# Mutational analysis of a nanobody against a clostridial WXG100 protein

The site on this WXG100 family type VII secretion target from Clostridia posed a problem of mixed chemistry. Its helices presented aliphatic side chains among glutamines and charged residues, so a binder had to cover nonpolar surface while leaving polar groups with partners or access to water. All structures and changes in binding described here were computed, not measured.

Target sequence: MAIKSSPEVVRDMKSTIQKTVTSIQGIQQNVKGAMRSGASWNDAHGMQYQALMKRIAQLTQSPMATLIAAGPKLERLATALDRYGKVKF

Starting nanobody (VHH): QVQLQESGGGLVQAGGSLRLSCAASGTTSGIIASGWYRQAPGKEREFVATITTGGGTVYADSVKGRFTISRDNAKNTVYLQMNSLKPEDTAVYYCAVFFIRDVFRRYWGQGTQVTVSS

Predicted structure:
Amino acid sequence: MAIKSSPEVVRDMKSTIQKTVTSIQGIQQNVKGAMRSGASWNDAHGMQYQALMKRIAQLTQSPMATLIAAGPKLERLATALDRYGKVKF
Amino acid sequence: QVQLQESGGGLVQAGGSLRLSCAASGTTSGIIASGWYRQAPGKEREFVATITTGGGTVYADSVKGRFTISRDNAKNTVYLQMNSLKPEDTAVYYCAVFFIRDVFRRYWGQGTQVTVSS
């Protein structure tokens, strides 16, 4: 079992956040495309389809906002950890 | 290169309201979110609110129910409606934008002063 250093852990977290934001944006674009493609499908099944796509789009909103708000906090943490690692005892 | 221009700050009595604006210009392609932060004298810059281009919002607990973030995608402008202002809300308010390419790169405006007198 390997112990990662604090800079490596922060770098991995930043990479994970960036990849996750990119993936969520992709989901949002796919959902928008599906809603556009089904826009003229107006019967009961078409309305169920639009409702499902809208619900999926709604579910991505808060996670995206939260991940983006976390970025500056993680940057401040990385800076503090770097400075702590350079301080003499 | 993106430019951010904040406006709407000023002096207001406790209980009053202000509306801040942040207009983005220049290179705006790829913006996925905008936010407001604030910094009081002698304190670190703190999070206030974030809005995604799709309308998702997150607020700091200290402003929930009093502040509302909104955006006009056509104008590339983000707003912060501040109601029921308290002296503790006194700070320089900074607009920020975030790009899909690197959400950790910070793009700040110049800041606008909000002063709430008791």

Residues were numbered sequentially along each chain, not by an antibody scheme. Each design mutated the current lead, initially the starting nanobody, and mutations were carried forward only where stated.

## 1. G54L and D102R

G54L with D102R was flagged for a large predicted loss of affinity. G54 in CDR2 and D102 in CDR3 had only grazed target Q61 and Q18, respectively. The mutant could not be placed reliably on the target, so contacts offered no explanation. Lost glycine flexibility, added bulk or the charge reversal might have contributed.

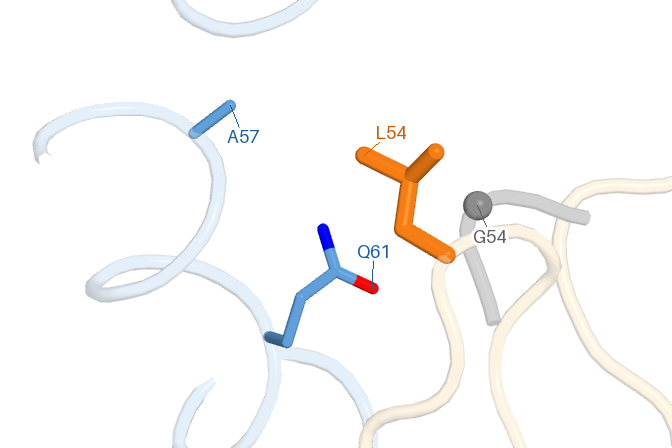
G54L with target A57 and Q61, showing the old side chain in gray, the new one in orange and target residues in blue. In every panel, a dashed line is a polar contact in that particular model; some don't hold up in repeat predictions, and the text doesn't count them.

## 2. F98W

F98W rendered the modelled binder about as sticky toward the target as before. Either ring at this CDR3 position rested on target I68, suggesting room for a larger aromatic. Binder V58 gained contact with target A69 as binder F47 lost it, and binder V103 settled against target Q18 and V21.

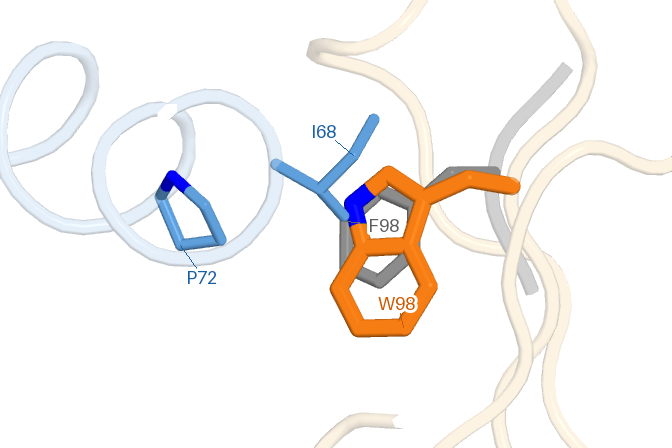
F98W with target I68 and P72.

## 3. V58P and V103F

Relative to the current lead, V58P with V103F gave a far poorer predicted binder. V58 in CDR2 had lain against target A65, and the backbone of V103 in CDR3 had hydrogen-bonded to target Q18. No dependable binding geometry emerged. Proline may have distorted its strand, or phenylalanine may have crowded the interface.

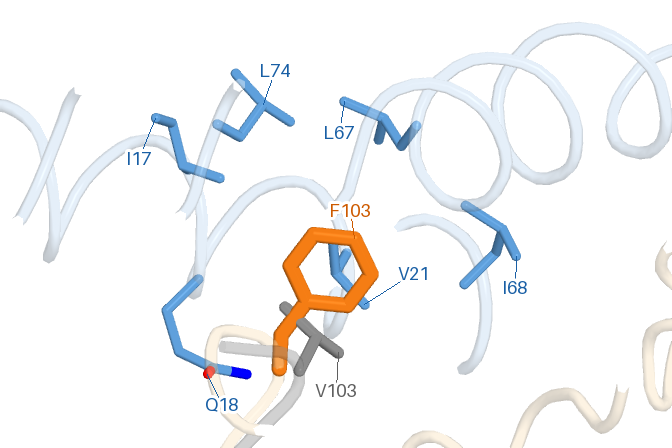
V103F with target I17, Q18, V21, L67, I68 and L74.

## 4. F98H and R106D

F98H and R106D, both in CDR3, made for essentially unchanged predicted binding. Histidine kept the contact with target I68, again suggesting tolerance of different rings. Binder R106 had lacked a steady partner, and aspartate only brushed target P72.

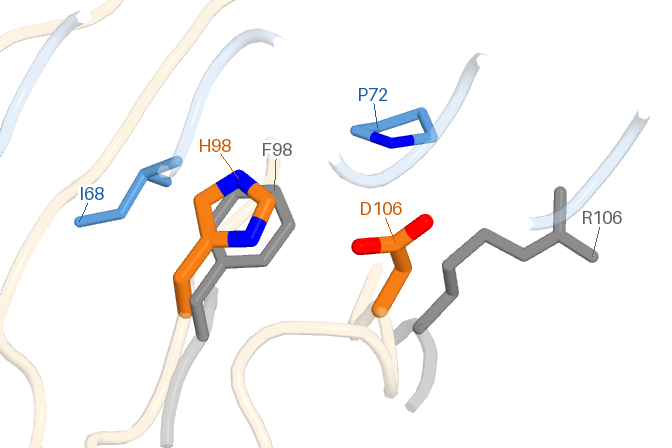
F98H and R106D with target I68 and P72.

## 5. V58K and V103I

With V58K and V103I applied, predicted binding was enhanced, and this design became the current lead. Binder K58 reached target A69 as well as A65. Binder I103 kept the backbone hydrogen bond to target Q18 and added packing against V21 and I68. Both longer side chains plausibly covered more nonpolar surface, although neither was tested alone. Meanwhile, binder I32 shifted from target I68 to Q25, and binder T52 lost its hydrogen bond to target Q61.

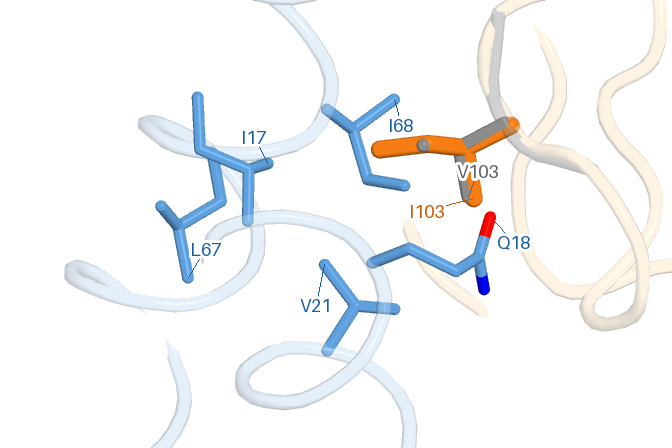
V103I with target I17, Q18, V21, L67 and I68.

## 6. A33G and I100V

A33G and I100V were evaluated together, and the computed binding was looser than the current lead's. Removing the methyl group of A33 in CDR1 nearly abolished its contact with target I68. In CDR3, V100 still engaged target Q18 and Q25 but no longer reached V21. Binder I103 also lost target I68, although binder I32 regained it. Trimming both side chains may have left this nonpolar patch underfilled.

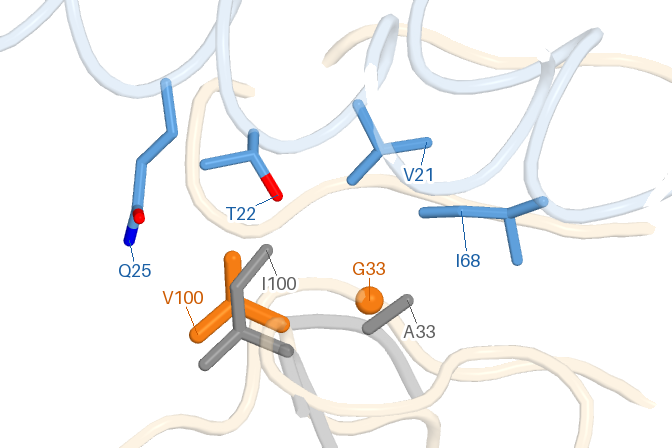
I100V and A33G with target V21, T22, Q25 and I68.

## 7. F99Y and R106P

F99Y with R106P was flagged for a predicted affinity gain, and both mutations were carried forward. Local contacts did not explain it: CDR3 position 99 had no steady partner before or after, and P106 lay against target P72, as R106 had in the preceding lead. Elsewhere, binder Y37 gained a hydrogen bond to the backbone of target A69 and binder T52 recovered its bond to target Q61, while some other contacts lapsed. A subtle repositioning, perhaps from proline stiffening the loop, was one possible reading.

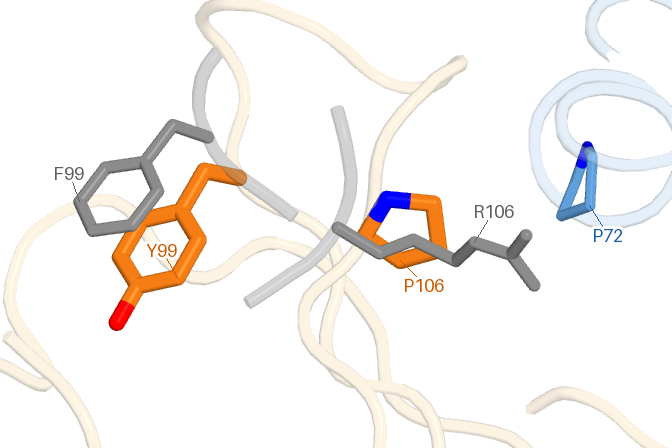
R106P and F99Y with target P72.

## 8. T52I and F104Y

T52I with F104Y left the modelled binder neither clearly more nor less sticky. In CDR2, I52 exchanged the hydrogen bond to target Q61 for packing and still met M64 and A65. In CDR3, Y104 stayed against target K14, G71, L74 and E75, losing I17 but hydrogen-bonding to the K14 backbone. These trades may have roughly cancelled.

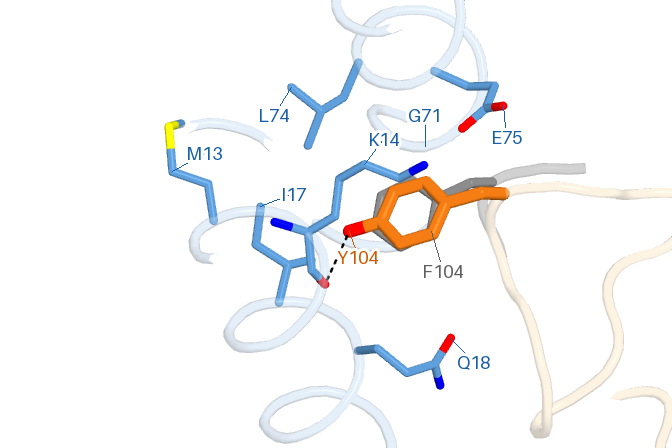
F104Y with target M13, K14, I17, Q18, G71, L74 and E75.

## 9. D102T

Relative to the current lead, D102T produced a better predicted binder and was retained. The CDR3 aspartate had skimmed target Q18, and threonine made no steady contact, so the benefit was probably indirect. Binder T50 gained a hydrogen bond to the backbone of target A65 and packing against A69, while binder I103 gave up its contacts with target Q18 and I68.

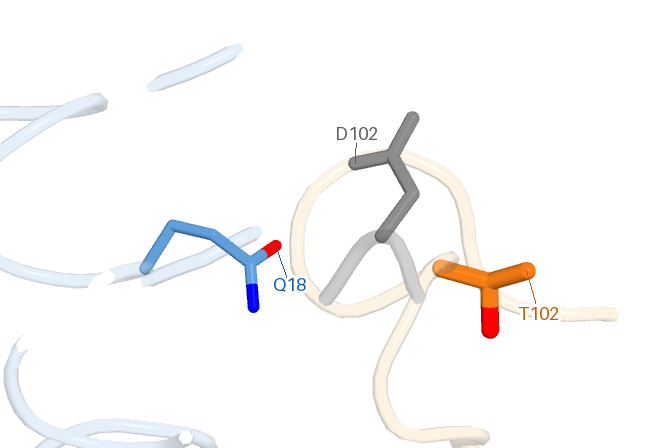
D102T with target Q18.

## 10. T52Q

Against the target, T52Q made for a worse predicted binder. Threonine had hydrogen-bonded to target Q61 while touching M64 and A65. Glutamine bonded to the Q61 backbone and kept M64 but lost A65, and binder T50 lost its hold on target A65 and A69. The longer polar side chain may have displaced CDR2 from these small alanines.

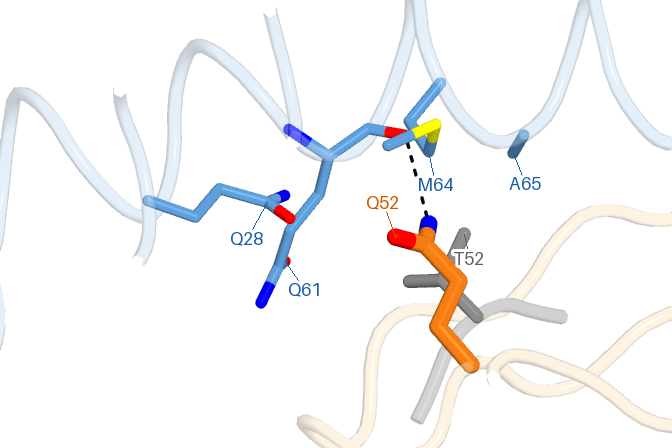
T52Q with target Q28, Q61, M64 and A65.

## 11. I100V

With I100V applied alone, predicted binding was roughly maintained. Valine again lost target V21 but preserved the backbone hydrogen bond to target Q18 and packing against Q25. Binder I103, already on target V21, added contact with Q18 and may have compensated.

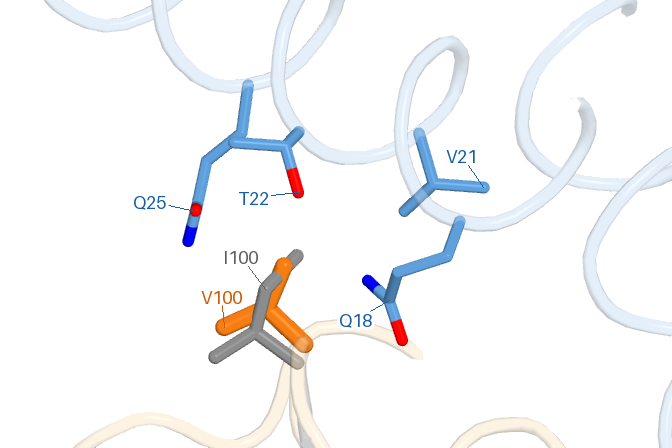
I100V with target Q18, V21, T22 and Q25.

## 12. I103W

When I103W was evaluated, the computed binding was far looser than the current lead's. Isoleucine had rested on target V21, whereas tryptophan touched I17, Q18, V21, L67, I68 and G71 and hydrogen-bonded to Q18. However, binder R45 lost its backbone hydrogen bond to target R76, and binder I100 lost target V21. Despite its broader contacts, the indole may have wedged the surfaces apart.

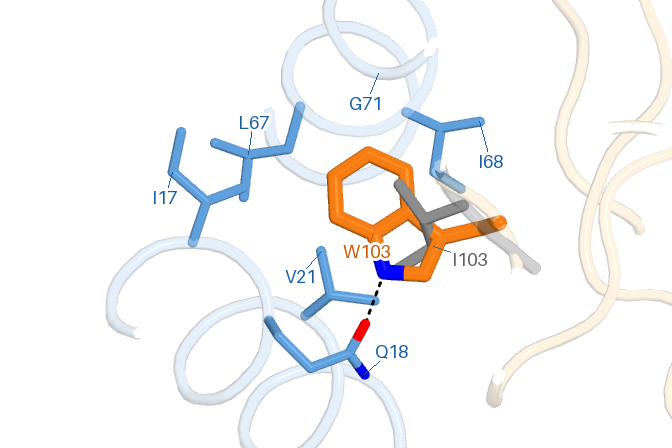
I103W with target I17, Q18, V21, L67, I68 and G71.

## 13. G55A and F104R

G55A with F104R was flagged for a steep drop in predicted affinity. CDR2 position 55 scarcely met target Q61 in either form. Binder R104 formed a salt bridge with target E75, but lost the ring's contacts with target I17 and G71 and brought positive charge close to K14. Repulsion and lost nonpolar packing were plausible causes, although G55A could not be excluded.

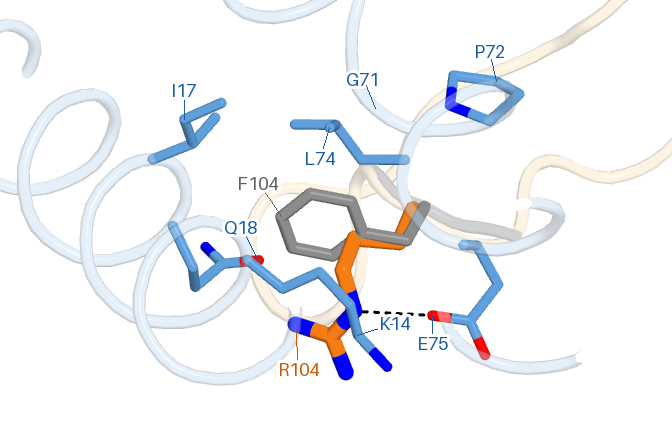
F104R with target K14, I17, Q18, G71, P72, L74 and E75.

## 14. T57S

T57S rendered the binder about equally sticky in the prediction. This CDR2 threonine had lightly touched target S62 and A65, and serine brushed only A65. The lost methyl group apparently contributed little at the edge of the interface.

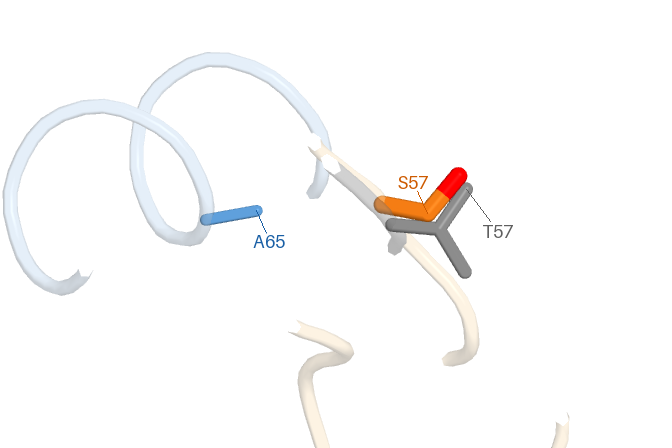
T57S with target A65.

## 15. T57S and I100V

Compared with the current lead, T57S with I100V gave a roughly equivalent predicted binder. As in the separate designs, binder S57 grazed target A65, and binder V100 kept target Q18 and Q25 while losing V21.

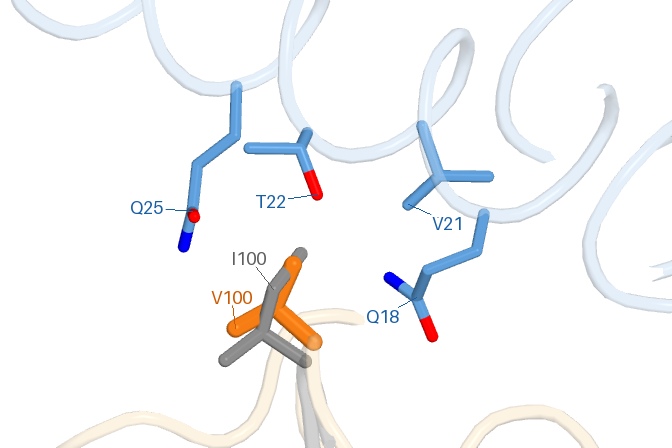
I100V with target Q18, V21, T22 and Q25.

## 16. A33G

A33G made for little change in predicted binding. Glycine retained only marginal contact with target I68, which binder I32 also released, but binder T50 moved against it. A33G and I100V were thus each tolerated here, although unfavorable together in design 6. Either their combination or the different lead could have accounted for that.

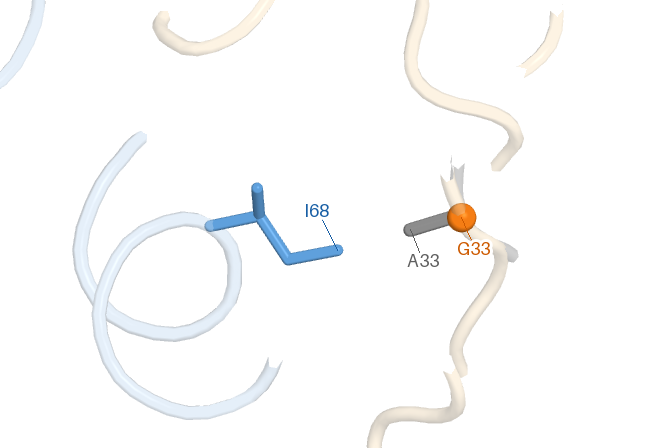
A33G with target I68.

## Final design and preferences of the site

Design 9 was the best overall, carrying V58K, F99Y, D102T, V103I and R106P. It was predicted to bind far better than the starting nanobody, with moderate confidence in the modelled interface.

Final sequence: QVQLQESGGGLVQAGGSLRLSCAASGTTSGIIASGWYRQAPGKEREFVATITTGGGTKYADSVKGRFTISRDNAKNTVYLQMNSLKPEDTAVYYCAVFYIRTIFRPYWGQGTQVTVSS

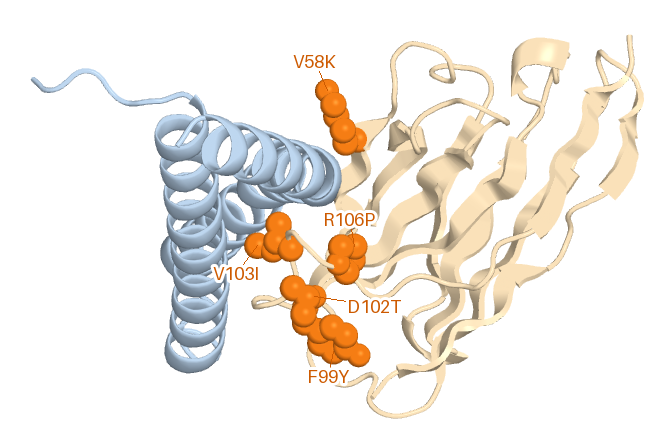
The final complex, with the target in pale blue, the binder in pale orange and side chains that differ from the start as orange spheres.

The predictions favored close nonpolar coverage of the helices. Binder I32, A33 and F98 covered target I68, binder F47 and T50 covered target A69, and binder Y37, F98, P106 and W108 gathered around target P72. Hydrogen bonds from binder Y37, R45, T50, T52 and I100 supplemented this packing, as did a salt bridge from binder R105 to target E75.

Within the binder, the predictions favored medium aliphatic residues at 100 and 103, phenylalanine or tyrosine at 104, and a β-branched residue at 52, while accepting each ring tried at 98. Threonine was preferred to aspartate at 102, whereas K58 with I103, and Y99 with P106, were supported only as pairs. The predictions disfavored tryptophan at 103 and glutamine at 52. Less certainly, because they were tested only in pairs, G54L, G55A, V58P, D102R, V103F and F104R also appeared best avoided.